# An antibody Fv against UPF0102 protein CH330_03740

The starting design is an antibody Fv that sits mainly along a helix of UPF0102 protein CH330_03740, from Bacteria division WOR-3.

Target: MNRKAVGQKGEQLACDFLKEKGYRILDRNHRSRLGEIDIVCNDSGAIVFVEVKTRTSNRFGLPAESVGPQKQKRLRRLAQEYLITHQLEQCDVRFDVLSIMLSSEPPAIEHIYGAF

Starting design: VH: EVQLVESGGGLVQPGGSLRLSCAASGFTFSNYWMHWVRQAPGKGLEWVGAINPGSGSTNYADSVKGRFTISADTSKNTAYLQMNSLRAEDTAVYYCARDIKSPLKGIMGYWGQGTLVTVSS VL: DIQMTQSPSSLSASVGDRVTITCRASQVIDFELAWYQQKPGKAPKLLIYADDLLQSGVPSRFSGSGSGTDFTLTISSLQPEDFATYYCQQYYSYPLTFGQGTKVEIK

A model of the two together, with the target as the first chain:
């Protein structure tokens, strides 16, 4: 499976997982000059910005993958831009991480609520 | 409507103590960083410190560390600045301020009217 | 601590002029800079944050730009109500720090 196919599968699994939890998907692969956001969704009125980490390695038990400080700062700015553009400034905001292991059957998904 | 009202300013001798209050209304107090910023007469703005009322986390400017303590009482929607070992250079108008509603932090979008602290013999 | 240095300390200008104020950080702060306006006897008012994002209710004649360490506030056509002191402030790291201020006066 090439890198594009791995990323597409991981992202689709992430969207399916979030929908099953009752989240509404608002946007996928949002890009701007500031960078990109993998998934934007709504969880009971909060706007959730989701980073998807897809792996094919069989390493379990590792701590939840963290987003580095510089990427956190960029995601926060990109989130603010998103809120302004979509007139969502009044909404609460959250940043989540989904870690997806494709080598598992079924694929293992770890959801880190409010990762940062 | 977001409102911040400082009180407790006044005249105090060097080495003395004073406690400032910032009464907050119009928002969920525990959700926003609160800041103290001071301005000496005819001078610029100097950040004093901040508190997250929800977590109790604090940060201070070096010029006040060990002398000033910031606290918050979420049941009263009030932040406090306890100032000890006061010096003449602490003479200033003291403002409290709240962050904007944003994933970005440290951006003071709402300010009180300020309260004057004069440290003089 | 991150030092913020504004230039100029003061300037004189006429209504309608384009005014430019600069702010330099002692280290890279990416985009994490805000601009405030303060009139005599009043609390500061937030104008711009995140380098170039305009606070709600602020006139579009105000704009911000910059990169890394060097930032600029521009007033495209100065109005009578714009005569004030302007401060930059970084929020990249604690302690939060302000520039020394730039006073904009009537020529």
């Amino acid at each position: 499976m090439n890198r594009k196919a791995v990323g597409q599968k991981g992202e689709q699994l992430a969207c399916d997982f979030l929908k099953e939890k009752g989240y509404r998907i608002l946007d996928r692969n949002h890009r701007s000059r500031l960078g990109e956001i993998d998934i934007v969704c709504n969880d009971s009125g909060a706007i959730v910005f989701v980073e998807v980490k897809t792996r094919t390695s069989n390493r379990f038990g590792l701590p939840a993958e963290s987003v580095g400080p510089q990427k956190q700062k960029r995601l926060r700015r990109l989130a603010q831009e998103y809120l302004i553009t979509h007139q969502l400034e009044q909404c609460d905001v959250r940043f989540d991480v989904l870690s997806i292991m494709l080598s598992s059957e079924p694929p293992a998904i770890e959801h880190i609520y409010g990762a940062f | 409507e977001v409102q911040l009202v400082e009180s407790g300013g006044g005249l105090v001798q060097p080495g003395g103590s004073l406690r400032l209050s910032c009464a907050a209304s119009g928002f969920t107090f525990s959700n926003y960083w609160m800041h103290w910023v001071r301005q000496a007469p005819g001078k610029g703005l100097e950040w004093v410190g901040a508190i997250n009322p929800g977590s109790g986390s604090t940060n201070y400017a070096d010029s006040v560390k060990g002398r000033f303590t910031i606290s918050a009482d979420t049941s009263k929607n009030t932040a406090y600045l306890q100032m000890n070992s006061l010096r003449a250079e602490d003479t200033a108008v003291y403002y409290c301020a709240r962050d904007i509603k944003s994933p970005l932090k440290g951006i003071m979008g709402y300010w009180g009217q300020g309260t004057l602290v004069t440290v003089s013999s | 601590d991150i030092q913020m240095t504004q230039s100029p300390s003061s300037l004189s200008a006429s209504v309608g002029d384009r005014v430019t104020i600069t702010c330099r950080a002692s280290q890279v702060i990416d985009f994490e800079l805000a601009w405030y306006q303060q009139k005599p006897g009043k609390a500061p008012k937030l104008l711009i944050y995140a380098d170039d994002l305009l606070q709600s209710g602020v006139p579009s004649r105000f704009s911000g730009s910059g990169s890394g360490t060097d930032f600029t506030l521009t007033i495209s056509s100065l109005q009578p109500e714009d005569f004030a002191t302007y401060y930059c402030q970084q929020y990249y790291s604690y302690p939060l720090t302000f520039g020394q201020g730039t006073k904009v006066e009537i020529k």

Numbering is sequential along each chain, and binder residues are marked heavy or light. Heavy CDR-H3 lies against target Arg76, Gln80 and their neighbours, while the light chain meets target Arg33, Gln70, Lys73, Arg77 and Gln80. All structures and binding changes here come from computer prediction, not measurement.

## CDR-H3 and the light-chain loops

Trial 1 combines heavy p.Ser102His and p.Pro103Ser with light p.Asp30Gln and p.Phe31Glu. The serine hydrogen-bonds to target Gln80, and the proline nestles among target Arg76, Ala79, Gln80, Leu83 and Phe95. The aspartate grazes target Gln70, and the phenylalanine rests on target Lys73 and Arg77. Harmful or helpful?

Prediction: Very harmful. No reliable pose emerges. Losing two nonpolar rings may strip away packing, but no single edit can be blamed.

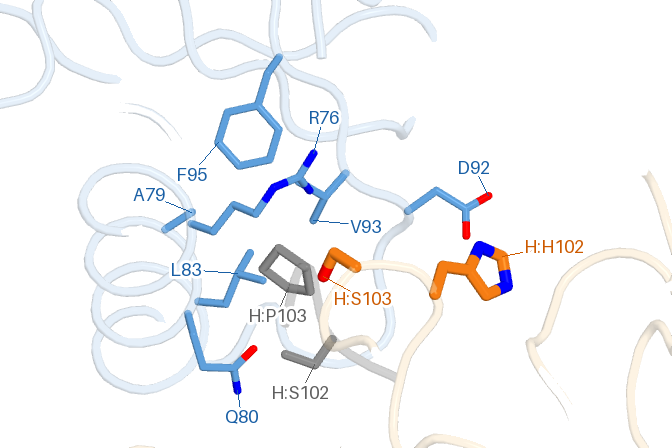
Heavy p.Pro103Ser and p.Ser102His laid onto the earlier pose, with old side chains gray, new ones orange, and target residues including Arg76, Gln80 and Phe95 blue. Here and below, any dashes link polar atoms that lie close in one sampled model; the text follows the consensus of the predictions, so the two can differ.

Trial 2 makes light p.Ser93Asn, where the serine has no lasting target contact. What is the consequence for binding?

Prediction: Essentially unaltered binding. The asparagine only brushes target Lys73, probably too lightly to matter.

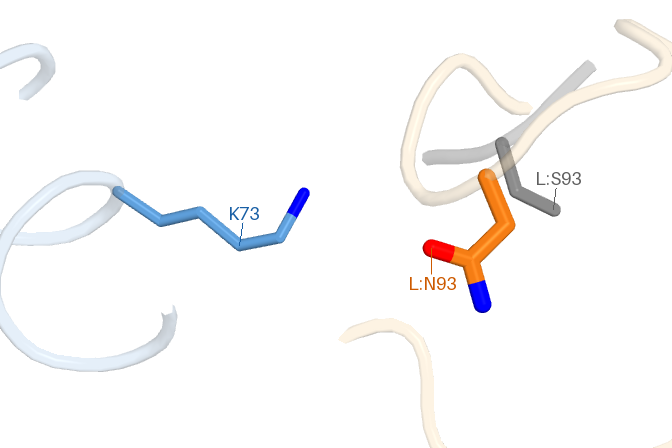
Light p.Ser93Asn beside target Lys73.

Trial 3 makes light p.Glu32Asp, where the glutamate lies against target Lys73 in a salt bridge. If built, would it beat the running best?

Prediction: Probably not; it would fall short. Its pose is uncertain. Aspartate is one carbon shorter and may hold the same charge in an awkward place.

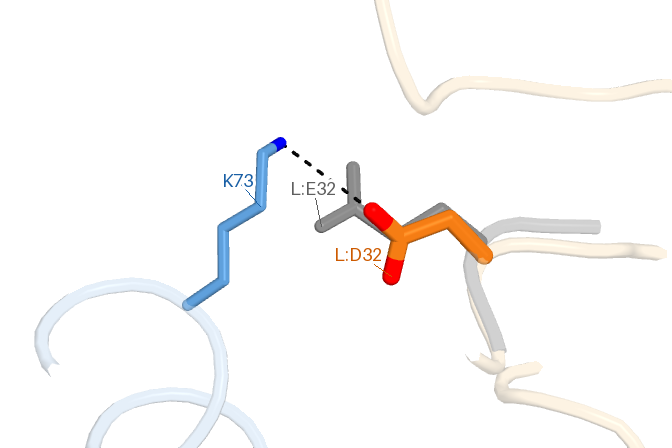
Light p.Glu32Asp beside target Lys73.

Trial 4 pairs light p.Leu53Tyr and p.Tyr92Val. The leucine skims target Gln80 and Ile84. Light Tyr92 hydrogen-bonds to target Gln70 and holds target Lys73 through packing and a backbone hydrogen bond. True or false: would recognition suffer?

Prediction: True, and severely. The complex cannot be placed reliably. Added bulk in CDR-L2 or a beta-branched side chain in CDR-L3 could be responsible.

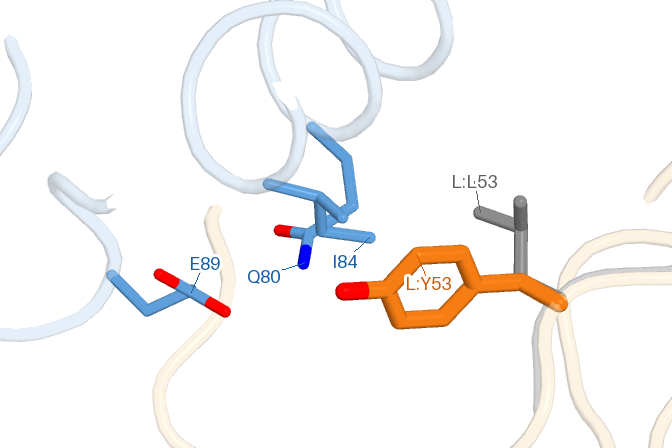
Light p.Leu53Tyr laid onto the earlier pose, near target Gln80, Ile84 and Glu89.

Trial 5 joins heavy p.Leu104Val with light p.Tyr49His. The leucine presses against target Arg76, Arg77 and Gln80, and the framework tyrosine hydrogen-bonds to that glutamine. Is binding increased, decreased or unchanged?

Prediction: Greatly decreased. There is no dependable pose, but both replacements are smaller and may leave gaps around target Gln80.

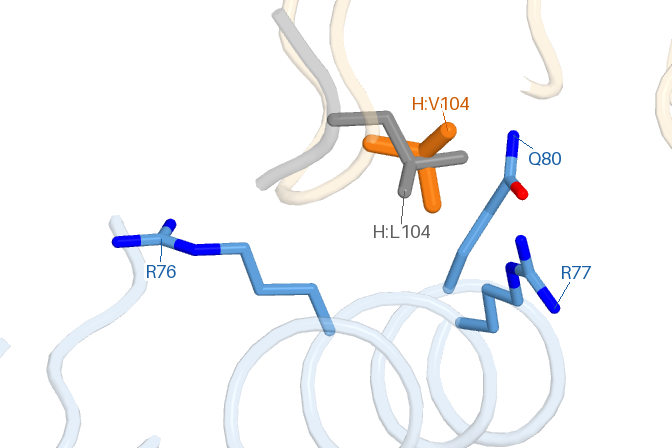
Heavy p.Leu104Val with target Arg76, Arg77 and Gln80.

## CDR-H1 and the contacts around target Gln80

Trial 6 makes heavy p.Asn31Ser, at a CDR-H1 position without persistent target contact. What is it likely to do to binding?

Prediction: Likely nothing. The serine also stays clear of the target.

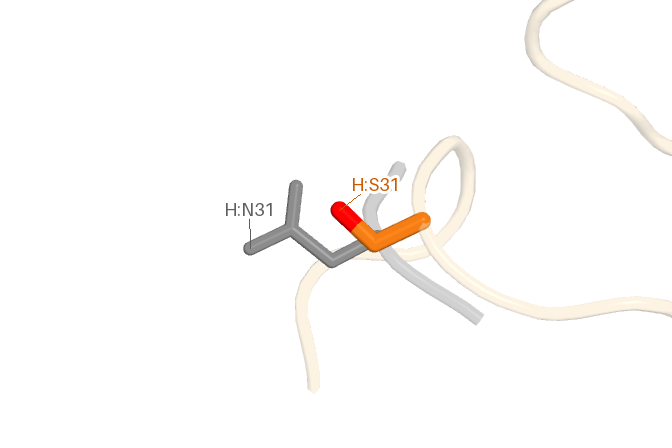
Heavy p.Asn31Ser, with no target residue close enough to draw.

Trial 7 pairs light p.Phe31Tyr and p.Tyr49Lys. The old phenylalanine covers target Lys73 and Arg77, and the old tyrosine bonds to target Gln80. Does this help or harm the complex?

Prediction: It does great harm, leaving no trustworthy pose. Lysine adds positive charge near an already basic helix, and the new hydroxyl may fit poorly; either could contribute.

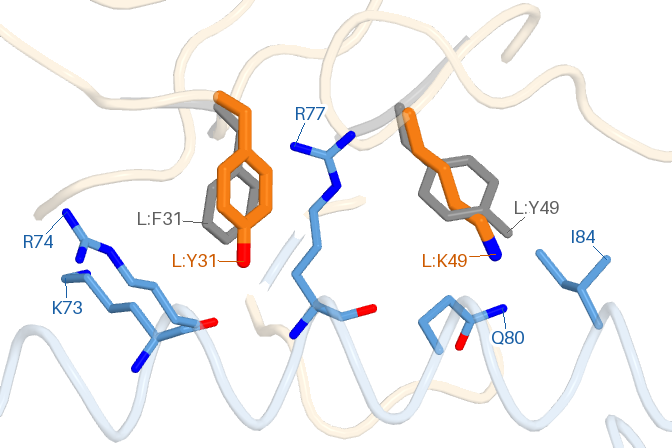
Light p.Phe31Tyr and p.Tyr49Lys laid onto the earlier pose, near target Lys73, Arg77 and Gln80.

Trial 8 combines heavy p.Ser102Ala with light p.Glu32Ser, p.Tyr49Leu and p.Tyr92Phe. Together, the old residues hydrogen-bond to target Gln70, Lys73 and Gln80 and form a salt bridge with the lysine. How would you summarise the effect?

Prediction: Binding stays about level. Those polar links vanish, as does the hydrogen bond from heavy Lys101 to target Gln90. However, light Leu49 and Leu53 lean on target Gln80, and light Phe92 on target Lys73. Heavy Pro103 also reaches target Val93, and light Phe31 target Arg74, so packing may offset the lost bonds.

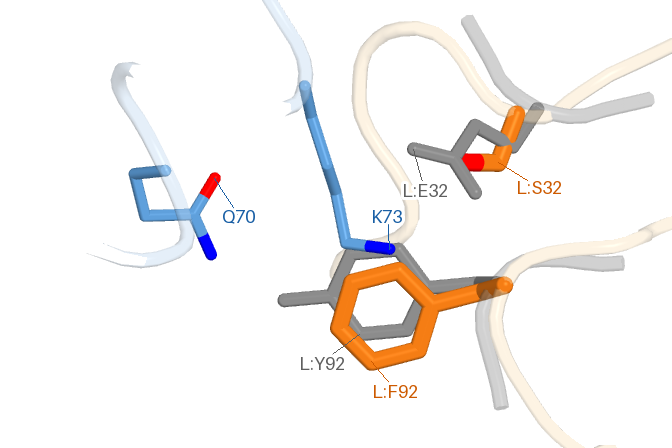
Light p.Tyr92Phe and p.Glu32Ser with target Gln70 and Lys73.

Trial 9 pairs light p.Phe31Tyr and p.Tyr92Ile. Both old rings touch target Lys73; the first also meets target Arg77, the second target Gln70. Would this variant outbind the running best?

Prediction: Probably not; it would fall far short. No settled pose appears. The added hydroxyl and beta-branching are suspects again, though neither is isolated.

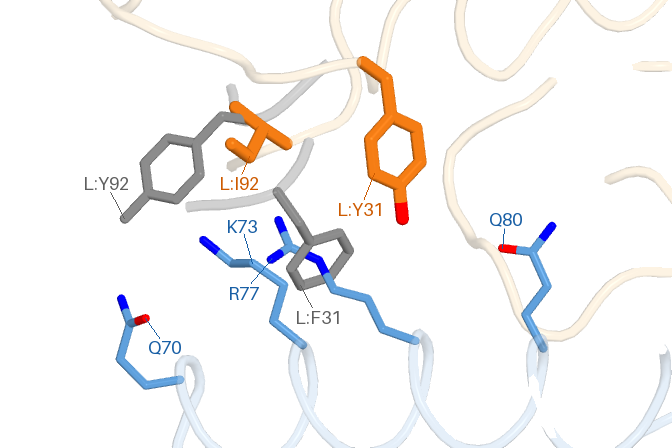
Light p.Tyr92Ile and p.Phe31Tyr with target Gln70, Lys73, Arg77 and Gln80.

Trial 10 combines heavy p.Lys101Thr, p.Ser102Leu and p.Leu104Gln with light p.Tyr49Phe. The lysine pairs with target Asp92 and bonds to the backbone of target Gln90, while the other three all contact target Gln80. True or false: would recognition be impaired?

Prediction: True, heavily so. The pose is unresolved. Removing a salt bridge and two hydroxyls while making a packing residue polar may be too much together.

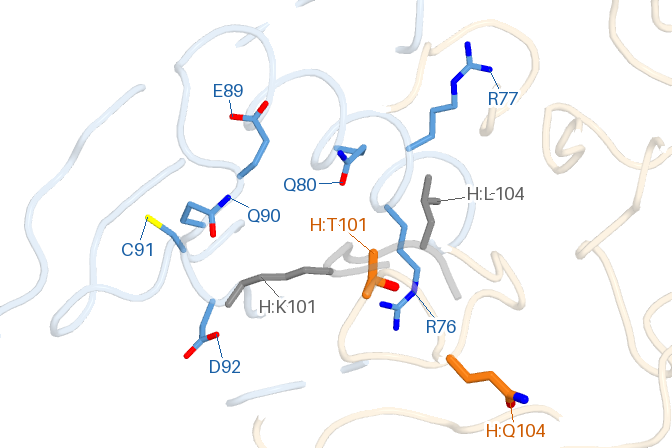
Heavy p.Lys101Thr and p.Leu104Gln laid onto the earlier pose, near target Arg76, Gln80, Gln90 and Asp92.

## Around target Lys73

Trial 11 makes light p.Tyr92Asp, still on the starting design. The tyrosine bonds to target Gln70 and lies along target Lys73. Would you class binding as increased, decreased or unchanged?

Prediction: Greatly increased, and this becomes the running best. Light Asp92 keeps the backbone hydrogen bond to target Lys73 and adds a salt bridge to it. Target Arg74 gains a salt bridge from light Asp30 and packing from light Phe31, although heavy Lys101 loses its bond to target Gln90. A small acid probably complements this basic patch better than a neutral ring.

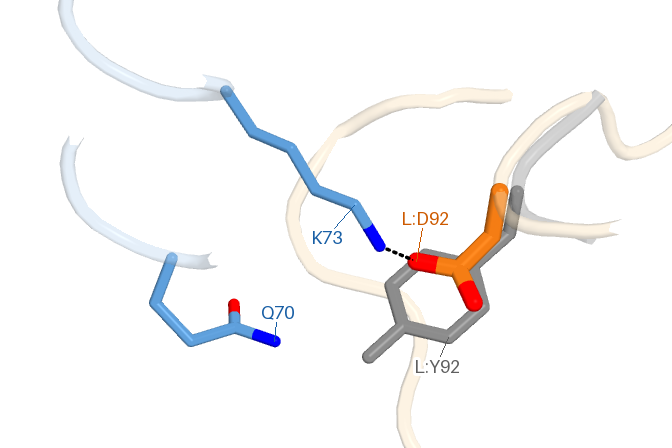
Light p.Tyr92Asp with target Gln70 and Lys73.

Trial 12 pairs light p.Glu32Tyr and p.Asp52Gly. The acids form salt bridges with target Lys73 and Arg77, respectively. What is this likely to do to binding?

Prediction: Likely diminish it. The tyrosine rests on target Lys73 and bonds to its backbone, but the glycine makes no stable contact. Both bridges disappear, along with the recent contacts to target Arg74, and heavy Lys105 approaches the like-charged target Arg76. Poorer charge matching is a plausible cause.

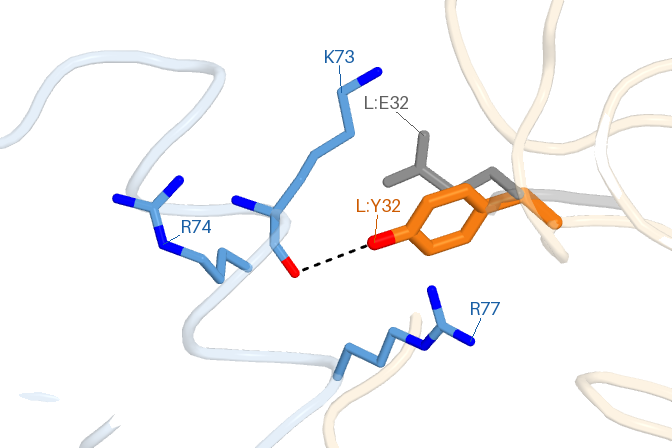
Light p.Glu32Tyr with target Lys73, Arg74 and Arg77.

## The heavy-chain loops and CDR-L2

Trial 13 pairs heavy p.Asn31Ser and p.Asp99Glu. Neither old residue consistently touches the target. Harmful or helpful?

Prediction: Helpful, and both edits join the running best. Neither new residue engages the target, so contacts do not explain the gain. Since the serine edit alone is neutral in trial 6, the glutamate may be acting indirectly, perhaps through the shape of CDR-H3.

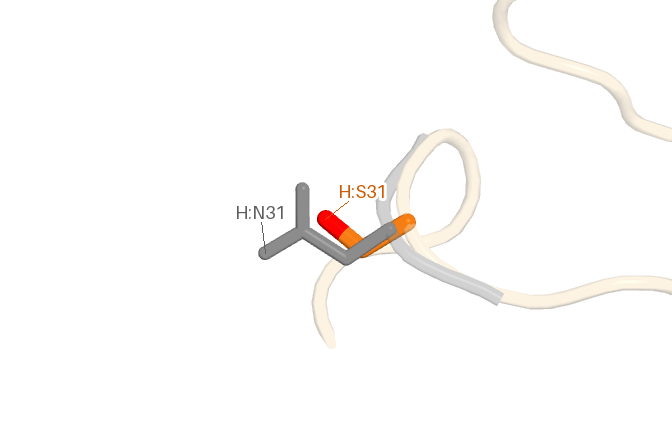
Heavy p.Asn31Ser, with no target residue within drawing range.

Trial 14 combines heavy p.Leu104Ile with light p.Leu33Val, p.Asp51Glu and p.Tyr91Phe. Only the heavy leucine makes regular contact, with target Arg76, Arg77 and Gln80. What follows for binding?

Prediction: Enhanced binding, and all four edits carry forward. The isoleucine keeps the same partners, and light Glu51 forms a salt bridge with target Arg33. Light Leu53 gains packing against target Gln80, while light Ala50 loses it against target Arg77. The longer acid's reach may help, but the credit belongs to the set.

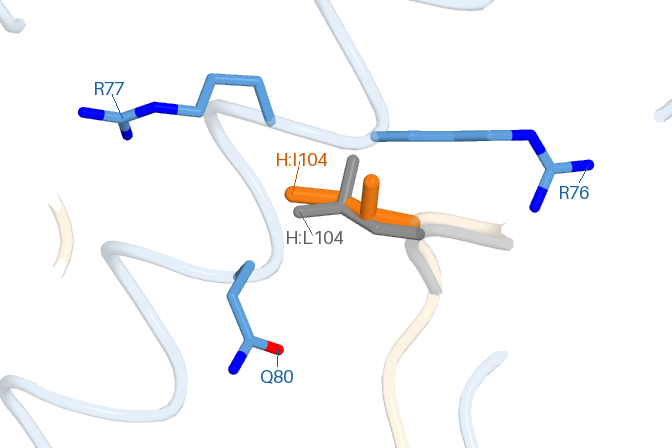
Heavy p.Leu104Ile with target Arg76, Arg77 and Gln80.

Trial 15 combines heavy p.Pro103Ala with light p.Phe31Ser, p.Leu53Met and p.Asp92Pro. The old proline sits against target Ala79, Leu83 and Phe95, and the phenylalanine spans target Lys73, Arg74 and Arg77. The leucine meets target Arg77, Gln80 and Ile84, and the aspartate pairs with target Lys73. If built, would this beat the running best?

Prediction: Probably not; it would trail far behind. No pose is convincing. Two packing side chains shrink, and the new proline offers neither a charge nor a backbone NH, any of which could matter.

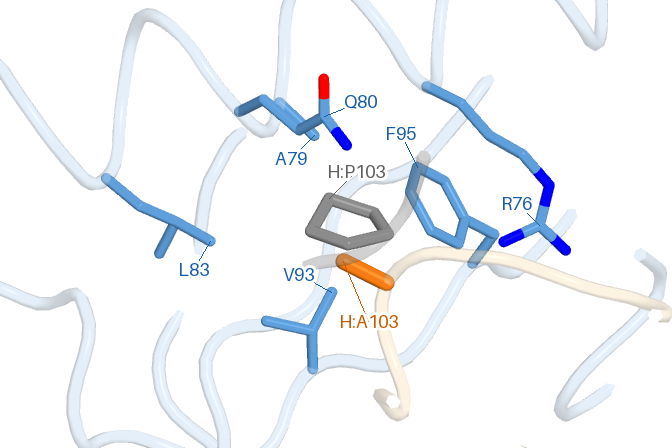
Heavy p.Pro103Ala with target Arg76, Ala79, Leu83 and Phe95.

Trial 16 joins heavy p.Ser102Asn with light p.Leu53Tyr. The serine hydrogen-bonds to target Gln80, and the leucine touches target Arg77, Gln80 and Ile84. True or false: would recognition weaken?

Prediction: True, by a wide margin. The asparagine touches target Gln80 without the hydrogen bond, and the tyrosine misses target Arg77. Light Phe31 leaves target Lys73 and Arg74, while light Asp30 switches from target Arg74 to Arg77. The larger side chains may shift the binder along the helix.

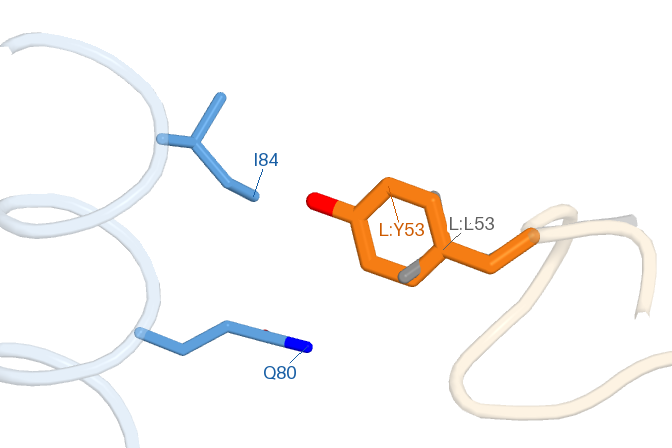
Light p.Leu53Tyr near target Gln80 and Ile84, with the old binder laid onto the new pose.

## The whole interface

The overall best comes from trial 14 and is predicted to bind far better than the start. It carries heavy p.Asn31Ser, p.Asp99Glu and p.Leu104Ile, plus light p.Leu33Val, p.Asp51Glu, p.Tyr91Phe and p.Tyr92Asp.

Final design: VH: EVQLVESGGGLVQPGGSLRLSCAASGFTFSSYWMHWVRQAPGKGLEWVGAINPGSGSTNYADSVKGRFTISADTSKNTAYLQMNSLRAEDTAVYYCAREIKSPIKGIMGYWGQGTLVTVSS VL: DIQMTQSPSSLSASVGDRVTITCRASQVIDFEVAWYQQKPGKAPKLLIYAEDLLQSGVPSRFSGSGSGTDFTLTISSLQPEDFATYYCQQFDSYPLTFGQGTKVEIK

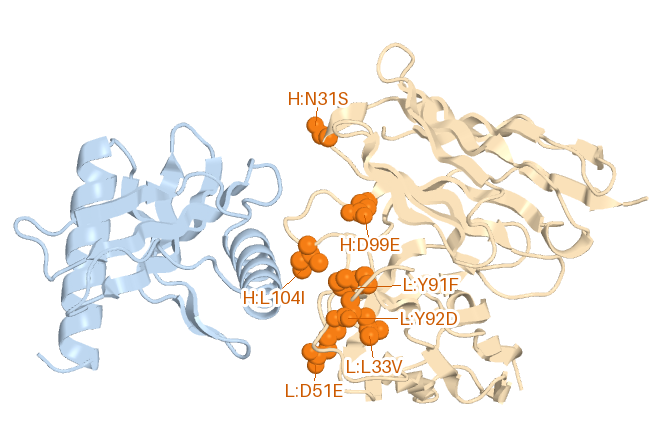
The final complex, with the target pale blue, the binder pale orange, and side chains that differ from the start as orange spheres.

What does this target want? The predictions favor acids facing its basic residues: light Asp92 and Glu32 at target Lys73, light Asp30 at target Arg74, and light Glu51 and Asp52 around target Arg33 and Arg77. Only light Asp92 shows a gain as a lone edit.

They also favor snug nonpolar packing from heavy Pro103 and Ile104 and light Phe31 and Leu53. Heavy Lys101 supplies a positive partner for target Asp92. The hydroxyls of heavy Ser102 and light Tyr49 suit target Gln80, though one combination does equally well without them.

The predictions discourage shortening light Glu32 to aspartate. On the weaker evidence of grouped edits, they also discourage removing several light-chain acids, shrinking the packing residues, crowding target Gln80, and placing valine, isoleucine or proline at light position 92.